Helical minibinder variants against a GAF domain-containing protein

This site on a GAF domain-containing protein posed a problem of mixed chemistry. Its helices presented leucines and a tryptophan, which favor nonpolar cover, beside acidic and polar groups that are costly to bury without a partner.

Target sequence: MTDKLTNLSNAASLLWHALHSLAAPSNAVNWAGFYVLDPLAPGQLILGPFQGKVACQTIRFGRGVCGAAAATAETQLVRDVDAFPGHIACDGDSKSEIVVPIVAQGGKVVAIIDIDCAVLDGFDEVDQQWLEKLAALLAEGCDW

Starting binder, 67 residues: SEEELREEAREILKELAREKFGPGAGEIAALLVDMAYEKVKKNPDDPEYKKNSEFSPEFAERVVKNQ

A model of the two together, with the target as the first chain:
Amino acid sequence: MTDKLTNLSNAASLLWHALHSLAAPSNAVNWAGFYVLDPLAPGQLILGPFQGKVACQTIRFGRGVCGAAAATAETQLVRDVDAFPGHIACDGDSKSEIVVPIVAQGGKVVAIIDIDCAVLDGFDEVDQQWLEKLAALLAEGCDW
Amino acid sequence: SEEELREEAREILKELAREKFGPGAGEIAALLVDMAYEKVKKNPDDPEYKKNSEFSPEFAERVVKNQ
């Protein structure tokens, strides 16, 4: 069970459907997916499997919410993207976001889980706790 | 006890997800079902949350089926 593309594709679809099976605010999620390390460009993530509208193709470490998660190896739980310093809007409809780094053995960030919501306060500590568990499962189970 | 019954039902739902999606996808689906359950527990006053995840095999099947 090690195929990264298959696992991330299934995870994106399952995230989308699980969140949309719940009431507000979870049903206002408008993007759910992954960015993965760009094998051709150090310090950059490239768009991986996702659900939602077309998004930014690349993310540099340290830029925006996604880049902050990659650079710090720490979850970024953002209640209001407009209040996040350096926010980069790949989709102008997003109001809140959670980004969880996937950290392989040795402490290397290999990918991020990125989920956007069209209303403020779309995510809380329950989302963080479980998405961090998902990140650990993917870190151990995929062929990074 | 009630907690023991909930834990047993949770494990059954995780196994159902594994059966429907295979080994790798099953583990992912099981984890996301647990997330949905905890989100419903945190929002007990929402009738739709309560109905969907006052804990039913139907809710877990809906998450899995909508894949």
């Amino acid at each position: 069970m090690t195929d990264k593309l298959t696992n991330l594709s299934n995870a994106a679809s399952l995230l989308w459907h699980a969140l949309h099976s719940l009431a507000a605010p979870s049903n206002a999620v408008n993007w759910a997916g992954f960015y993965v390390l760009d094998p051709l460009a150090p310090g950059q993530l490239i768009l991986g499997p996702f659900q939602g509208k077309v998004a930014c193709q690349t993310i540099r470490f340290g830029r925006g919410v996604c880049g902050a998660a990659a650079a710090t190896a720490e979850t970024q739980l953002v209640r209001d993207v407009d209040a996040f310093p350096g926010h980069i809007a790949c989709d102008g409809d997003s109001k809140s976001e959670i980004v969880v780094p996937i950290v392989a053995q040795g402490g290397k960030v290999v990918a991020i889980i990125d989920i956007d919501c069209a209303v403020l306060d779309g995510f809380d500590e329950v989302d963080q706790q479980w998405l961090e568990k998902l990140a650990a499962l993917l870190a151990e189970g995929c062929d990074w | 006890s009630e907690e023991e019954l909930r834990e047993e039902a949770r494990e059954i739902l995780k196994e159902l997800a594994r059966e429907k999606f295979g080994p790798g996808a099953g583990e992912i689906a099981a984890l996301l079902v647990d997330m949905a359950y905890e989100k419903v527990k945190k929002n007990p006053d929402d009738p739709e949350y309560k109905k969907n995840s006052e804990f039913s095999p139907e809710f877990a099947e809906r998450v899995v089926k909508n894949q």

Nothing was measured in a laboratory: all structures and outcomes were computed predictions.

The binder's second helix initially lay across the target's Leu14, Trp130 and neighboring leucines, reaching the acidic stretch from Asp124 to Asp127. Each variant was built on and compared with the best design so far, called the reference. All replacements were in the binder.

Variant 1. Valine in place of Leu32, with lysine in place of Glu61, outperformed the starting design in silico. The smaller valine kept leucine's contacts with target Leu14 and Leu15, while position 61 had no steady partner before or after. Binder Lys39 gained target Leu19, and binder Ile28 lost target Leu134. The helix may have settled differently, although neither replacement was tested alone. Both were carried forward.

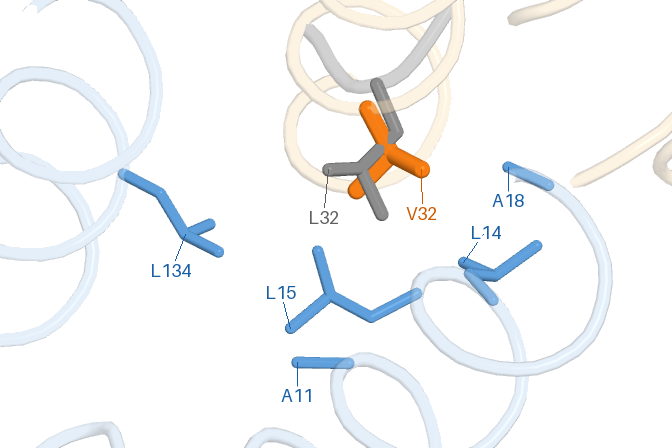
Valine in place of Leu32 near target Leu14 and Leu15, with the old side chain gray, the new one orange and target residues blue. Here and below, any dashes link polar atoms that lie close in one sampled model; the discussion ignores those that don't recur across predictions.

Variant 2. Serine in place of Asp34 and asparagine in place of Lys39 underperformed the reference by a wide margin, leaving no reliable modelled complex. Asp34 had rested against target Trp130. Lys39 had touched target Leu19, Leu22 and Val126, hydrogen bonded to Ser26 and formed a salt bridge with Asp127. Short, neutral asparagine probably could not supply that combination of reach and charge.

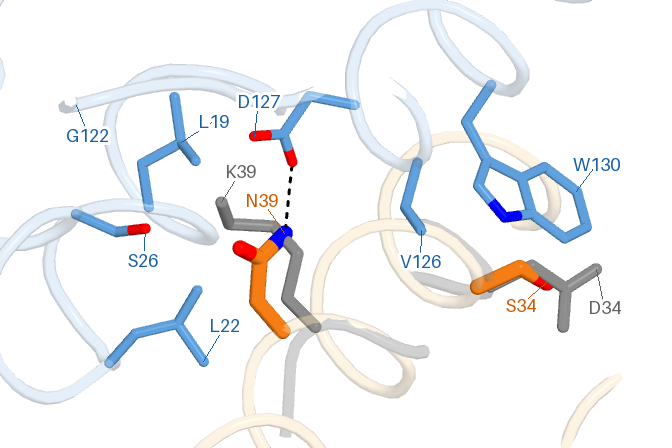
Asparagine in place of Lys39 and serine in place of Asp34, with target Ser26, Asp127 and Trp130.

Variant 3. With alanine in place of Val32 and lysine in place of Phe59, the design underperformed badly, and its placement became uncertain. Alanine may have been too small to cover target Leu14 and Leu15 as valine had. Phe59 had no regular target contact, but exchanging its ring for a charge could have disturbed the binder's own fold.

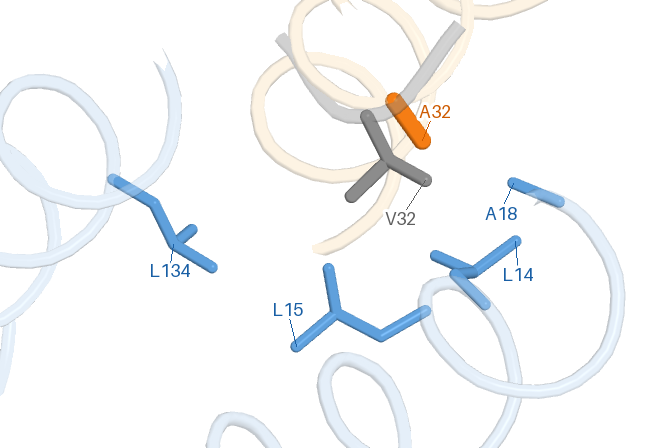
Alanine in place of Val32, with target Leu14, Leu15, Ala18 and Leu134.

Variant 4. Methionine in place of Arg6, together with lysine in place of Glu27, greatly outperformed the reference in silico. Arg6 had only grazed target Trp130, and methionine found no lasting partner. Lysine lay against target Leu137 as glutamate had, while binder Glu54 gained a hydrogen bond to target Ser21. These modest shifts did not explain so large a gain. The pair entered the reference.

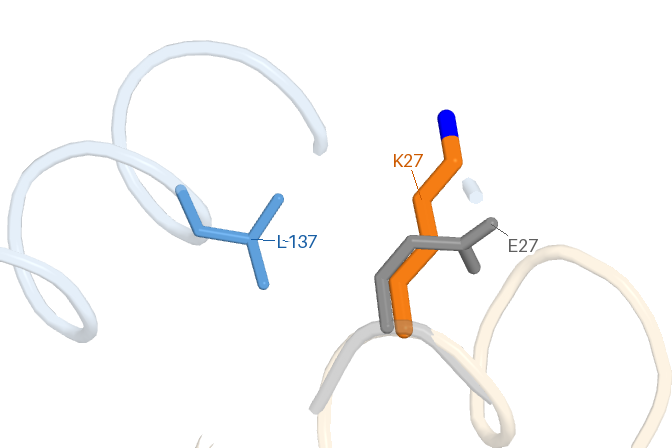
Lysine in place of Glu27 beside target Leu137.

Variant 5. The design carrying glycine in place of Leu31 and aspartate in place of Glu48 underperformed severely, with no dependable pose. Leu31 had nestled among target Trp130, Lys133, Leu134 and Leu137, whereas Glu48 had met only Ala23. Glycine offers no side chain and tends to weaken helices, making it the likelier cause.

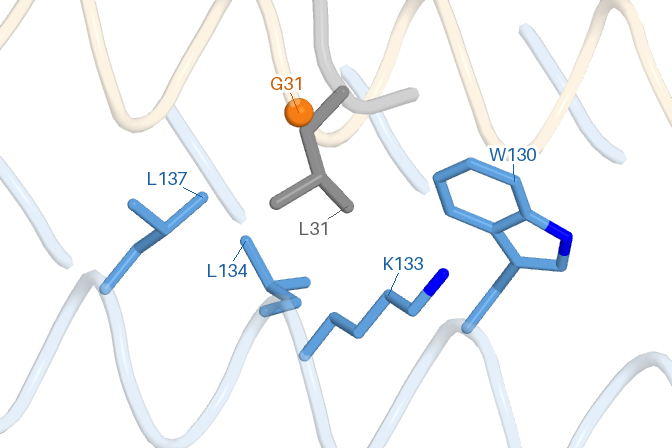
Glycine in place of Leu31, with target Trp130, Lys133, Leu134 and Leu137.

Variant 6. Leucine in place of Met35 and methionine in place of Phe55 underperformed in silico. Met35 had reached target Asp127, Trp130 and Leu131; the branched leucine kept only Trp130 and added Val126. Position 55 lost its hold on target Ala18, Ser21 and Leu22, and binder Ser53 and Glu54 lost their hydrogen bonds to Ser21. Both replacements were nonpolar, suggesting that shape mattered too.

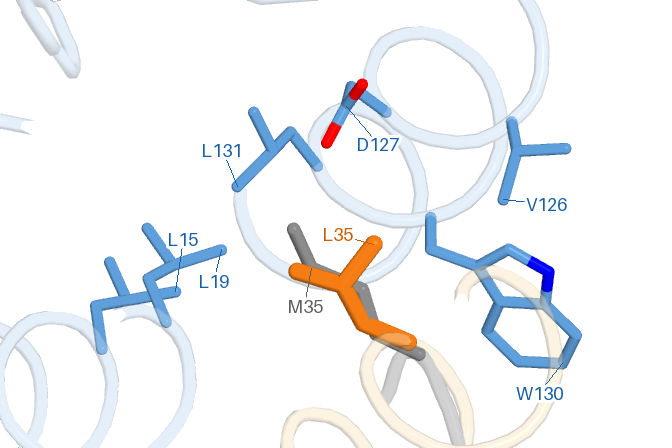
Leucine in place of Met35, with target Val126, Asp127, Trp130 and Leu131.

Variant 7. Lysine in place of Gly24, paired with aspartate in place of Met35, underperformed heavily. The pose shifted, and neither new residue held a steady contact. Gly24 had merely brushed target Met1, so the more plausible problem was aspartate, which brought a negative charge to a largely nonpolar spot beside target Asp127.

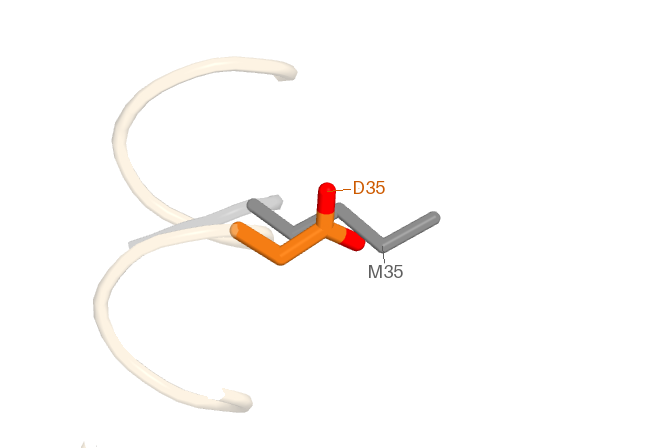
Aspartate in place of Met35, with the old binder laid onto the new pose and no target residue close enough to draw.

Variant 8. Introducing tryptophan in place of Ala25 and histidine in place of Lys39 gave a design that underperformed by far. Where alanine had skimmed target Asn10 and Leu14, tryptophan contacted Thr6 and Asn10 and hydrogen bonded to Asn7. Histidine kept a hydrogen bond to target Asp127, but the salt bridge and the Ser26 bond disappeared. Binder Ile28 and Ala29 also lost target Leu14. The new contacts apparently could not offset these losses.

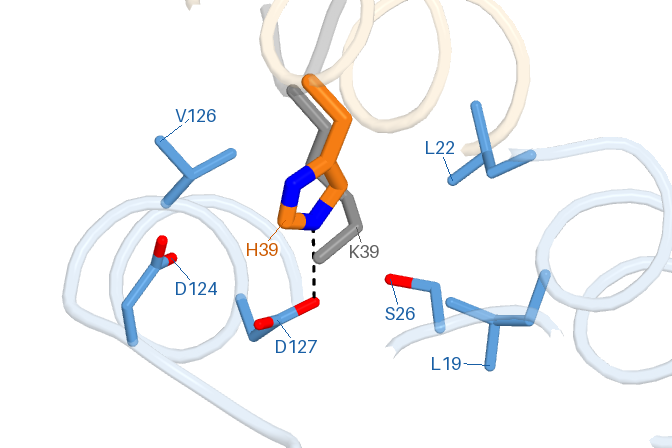
Histidine in place of Lys39, with target Leu22, Ser26, Val126 and Asp127.

Variant 9. Proline in place of Lys27 and asparagine in place of Asp34 strongly underperformed the reference. Their respective contacts with target Leu137 and Trp130 persisted, leaving the drop unexplained at that level. Proline lacks a backbone hydrogen bond donor and may have strained the helix, though both positions also lost a charge.

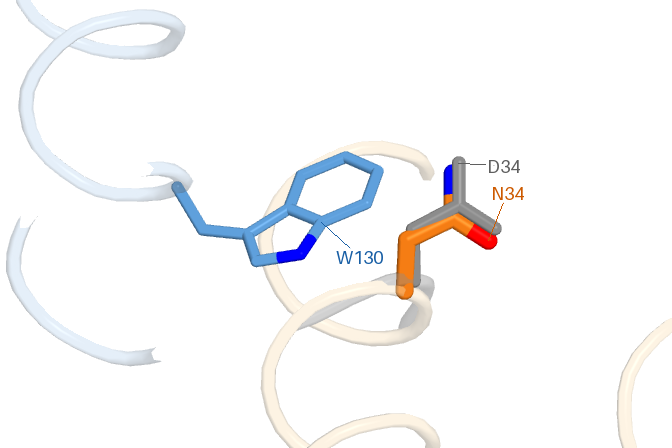
Asparagine in place of Asp34 beside target Trp130.

Variant 10. With tryptophan in place of Glu38 and methionine in place of Lys39, the binder underperformed drastically and could not be placed with confidence. Methionine approximates lysine's length but cannot form its salt bridge to target Asp127. The bulky new ring may also have crowded target Trp130, where Glu38 had rested.

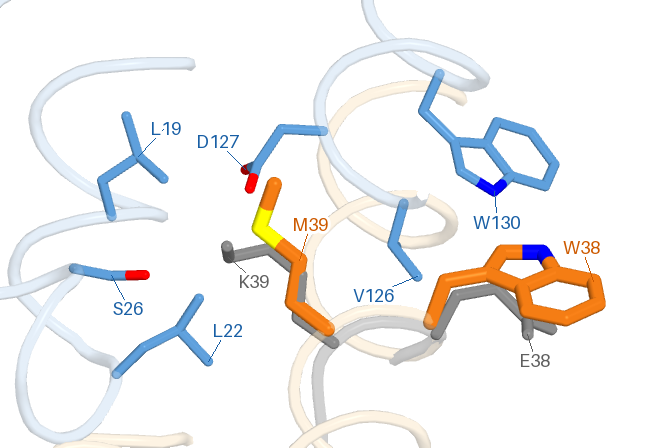
Methionine in place of Lys39 and tryptophan in place of Glu38, laid onto the earlier pose beside target Asp127 and Trp130.

Variant 11. Tyrosine in place of Ala36, combined with phenylalanine in place of Tyr49, underperformed by a large margin. Tyr36 added target Ser21 to alanine's Leu22 contact, but position 49 lost target Leu22 and Ala23. Binder Ser53 and Glu54 no longer hydrogen bonded to Ser21, suggesting that the large ring at 36 had displaced their loop.

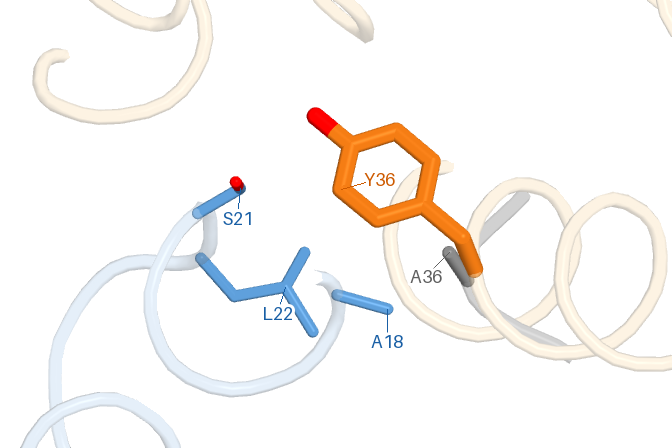
Tyrosine in place of Ala36, with target Ala18, Ser21 and Leu22.

Variant 12. Alanine in place of Leu31, with leucine restored in place of Val32, greatly underperformed in silico. Of the target residues around Leu31, alanine only grazed Trp130 and Leu137. Leu32 covered target Leu14 and Leu15 as valine had, so its extra bulk apparently did not make up for the space vacated next door.

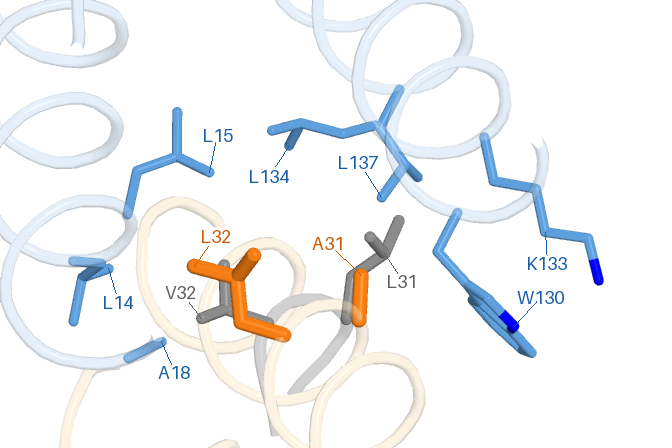
Leucine in place of Val32 and alanine in place of Leu31, with target Leu14, Leu15, Trp130 and Leu137.

Variant 13. Arginine in place of Glu38 and arginine in place of Glu54 underperformed sharply. Arg38 stayed against target Trp130, but Arg54 lost glutamate's hydrogen bond to target Ser21 and made only a glancing contact. Reversing two charges may also have upset interactions within the binder; the contacts alone explained little.

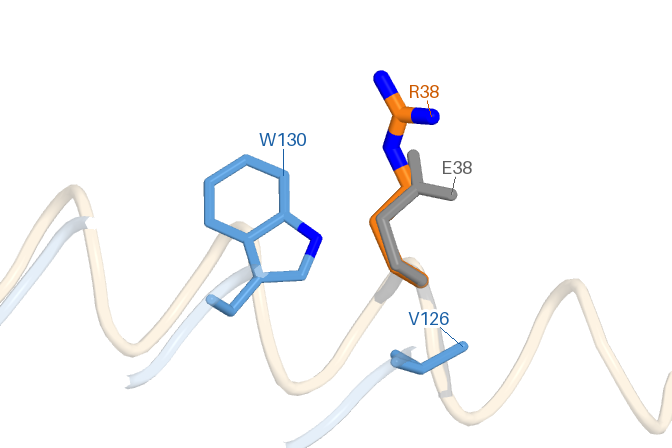
Arginine in place of Glu38, with target Val126 and Trp130.

Variant 14. Leucine in place of Ala25 and arginine in place of Tyr49 outperformed the reference in silico. Leucine turned a marginal contact with target Asn10 into a steady one, while arginine gave up tyrosine's contacts with target Leu22 and Ala23. Binder Ile28 also lost target Leu14. Fuller coverage of Asn10 may have helped, but the credit could not be divided. Both replacements were kept.

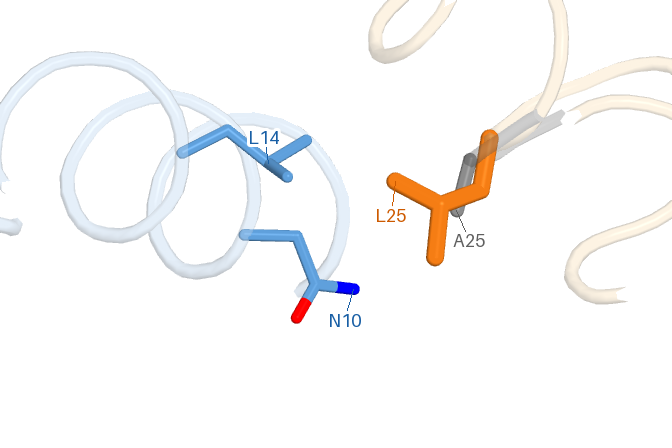
Leucine in place of Ala25, with target Asn10 and Leu14.

Variant 15. Restoring glutamate in place of Lys27 and tyrosine in place of Arg49 made a design that underperformed. Position 27 still touched target Leu137. Tyrosine recovered target Leu22 and Ala23, but binder Asn52 lost its Leu22 contact and its hydrogen bond to the Ala23 backbone, suggesting competition for that surface. The result was consistent with the earlier gains without isolating either position.

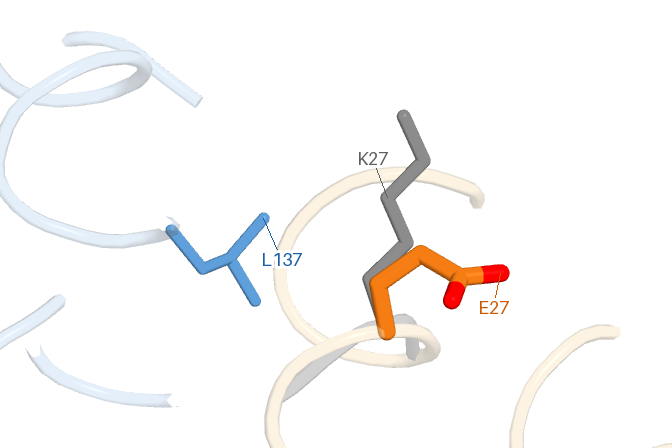
Glutamate in place of Lys27 beside target Leu137.

Variant 16. Lysine in place of Arg10 and isoleucine in place of Leu31 underperformed in silico. Position 10 lost a faint contact with target Trp130. Isoleucine kept all of leucine's partners, yet binder Ala29 lost target Leu14, and binder Glu38 moved from target Trp130 to Val126. Branching nearer the backbone may have altered how the helix sat.

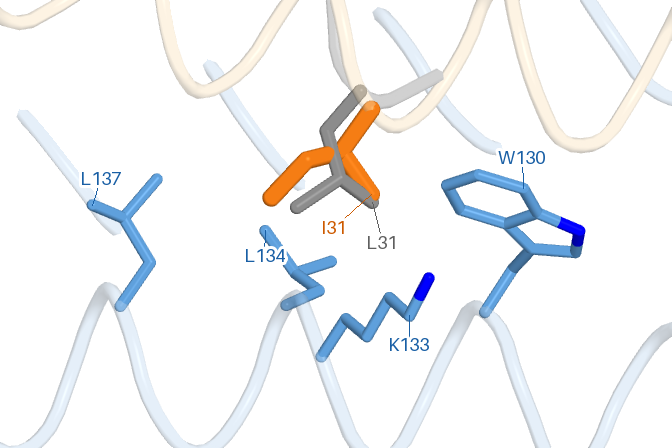
Isoleucine in place of Leu31, with target Trp130, Lys133, Leu134 and Leu137.

The best design was variant 14, which carried Met6, Leu25, Lys27, Val32, Arg49 and Lys61. It far outperformed the starting design in silico, with a confidently predicted interface.

Final binder: SEEELMEEAREILKELAREKFGPGLGKIAALVVDMAYEKVKKNPDDPERKKNSEFSPEFAKRVVKNQ

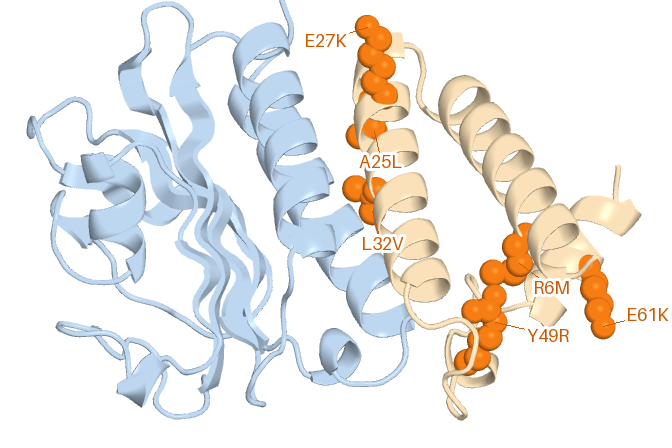
The final complex, with the target pale blue, the binder pale orange and side chains that differ from the start as orange spheres.

The predictions favored a helix with a closely fitted nonpolar face: binder Leu31 against target Trp130, Leu134 and Leu137, Val32 against Leu14 and Leu15, and flexible Met35 against Leu19, Trp130 and Leu131. Binder Ile28, never varied, covered target Ala11 and Leu138. At the acidic edge, they favored a long, positive side chain, with binder Lys39 pairing with target Asp127; the untested Lys42 paired with target Asp124 and Glu125.

Around target Ser21 to Ala23, the favored arrangement had a small binder Ala36, an aromatic Phe55 and loop hydrogen bonds from Asn52 and Ser53. Binder Leu25, Lys27 and Arg49 were worth retaining, as were the acidic residues at 34, 38 and 54. Because replacements came in pairs, each preference remained an inference. The predictions argued against shrinking binder position 31, reducing 32 to alanine, charging 35, putting a large ring at 36, neutralizing 39, or introducing proline or glycine into the contact helix.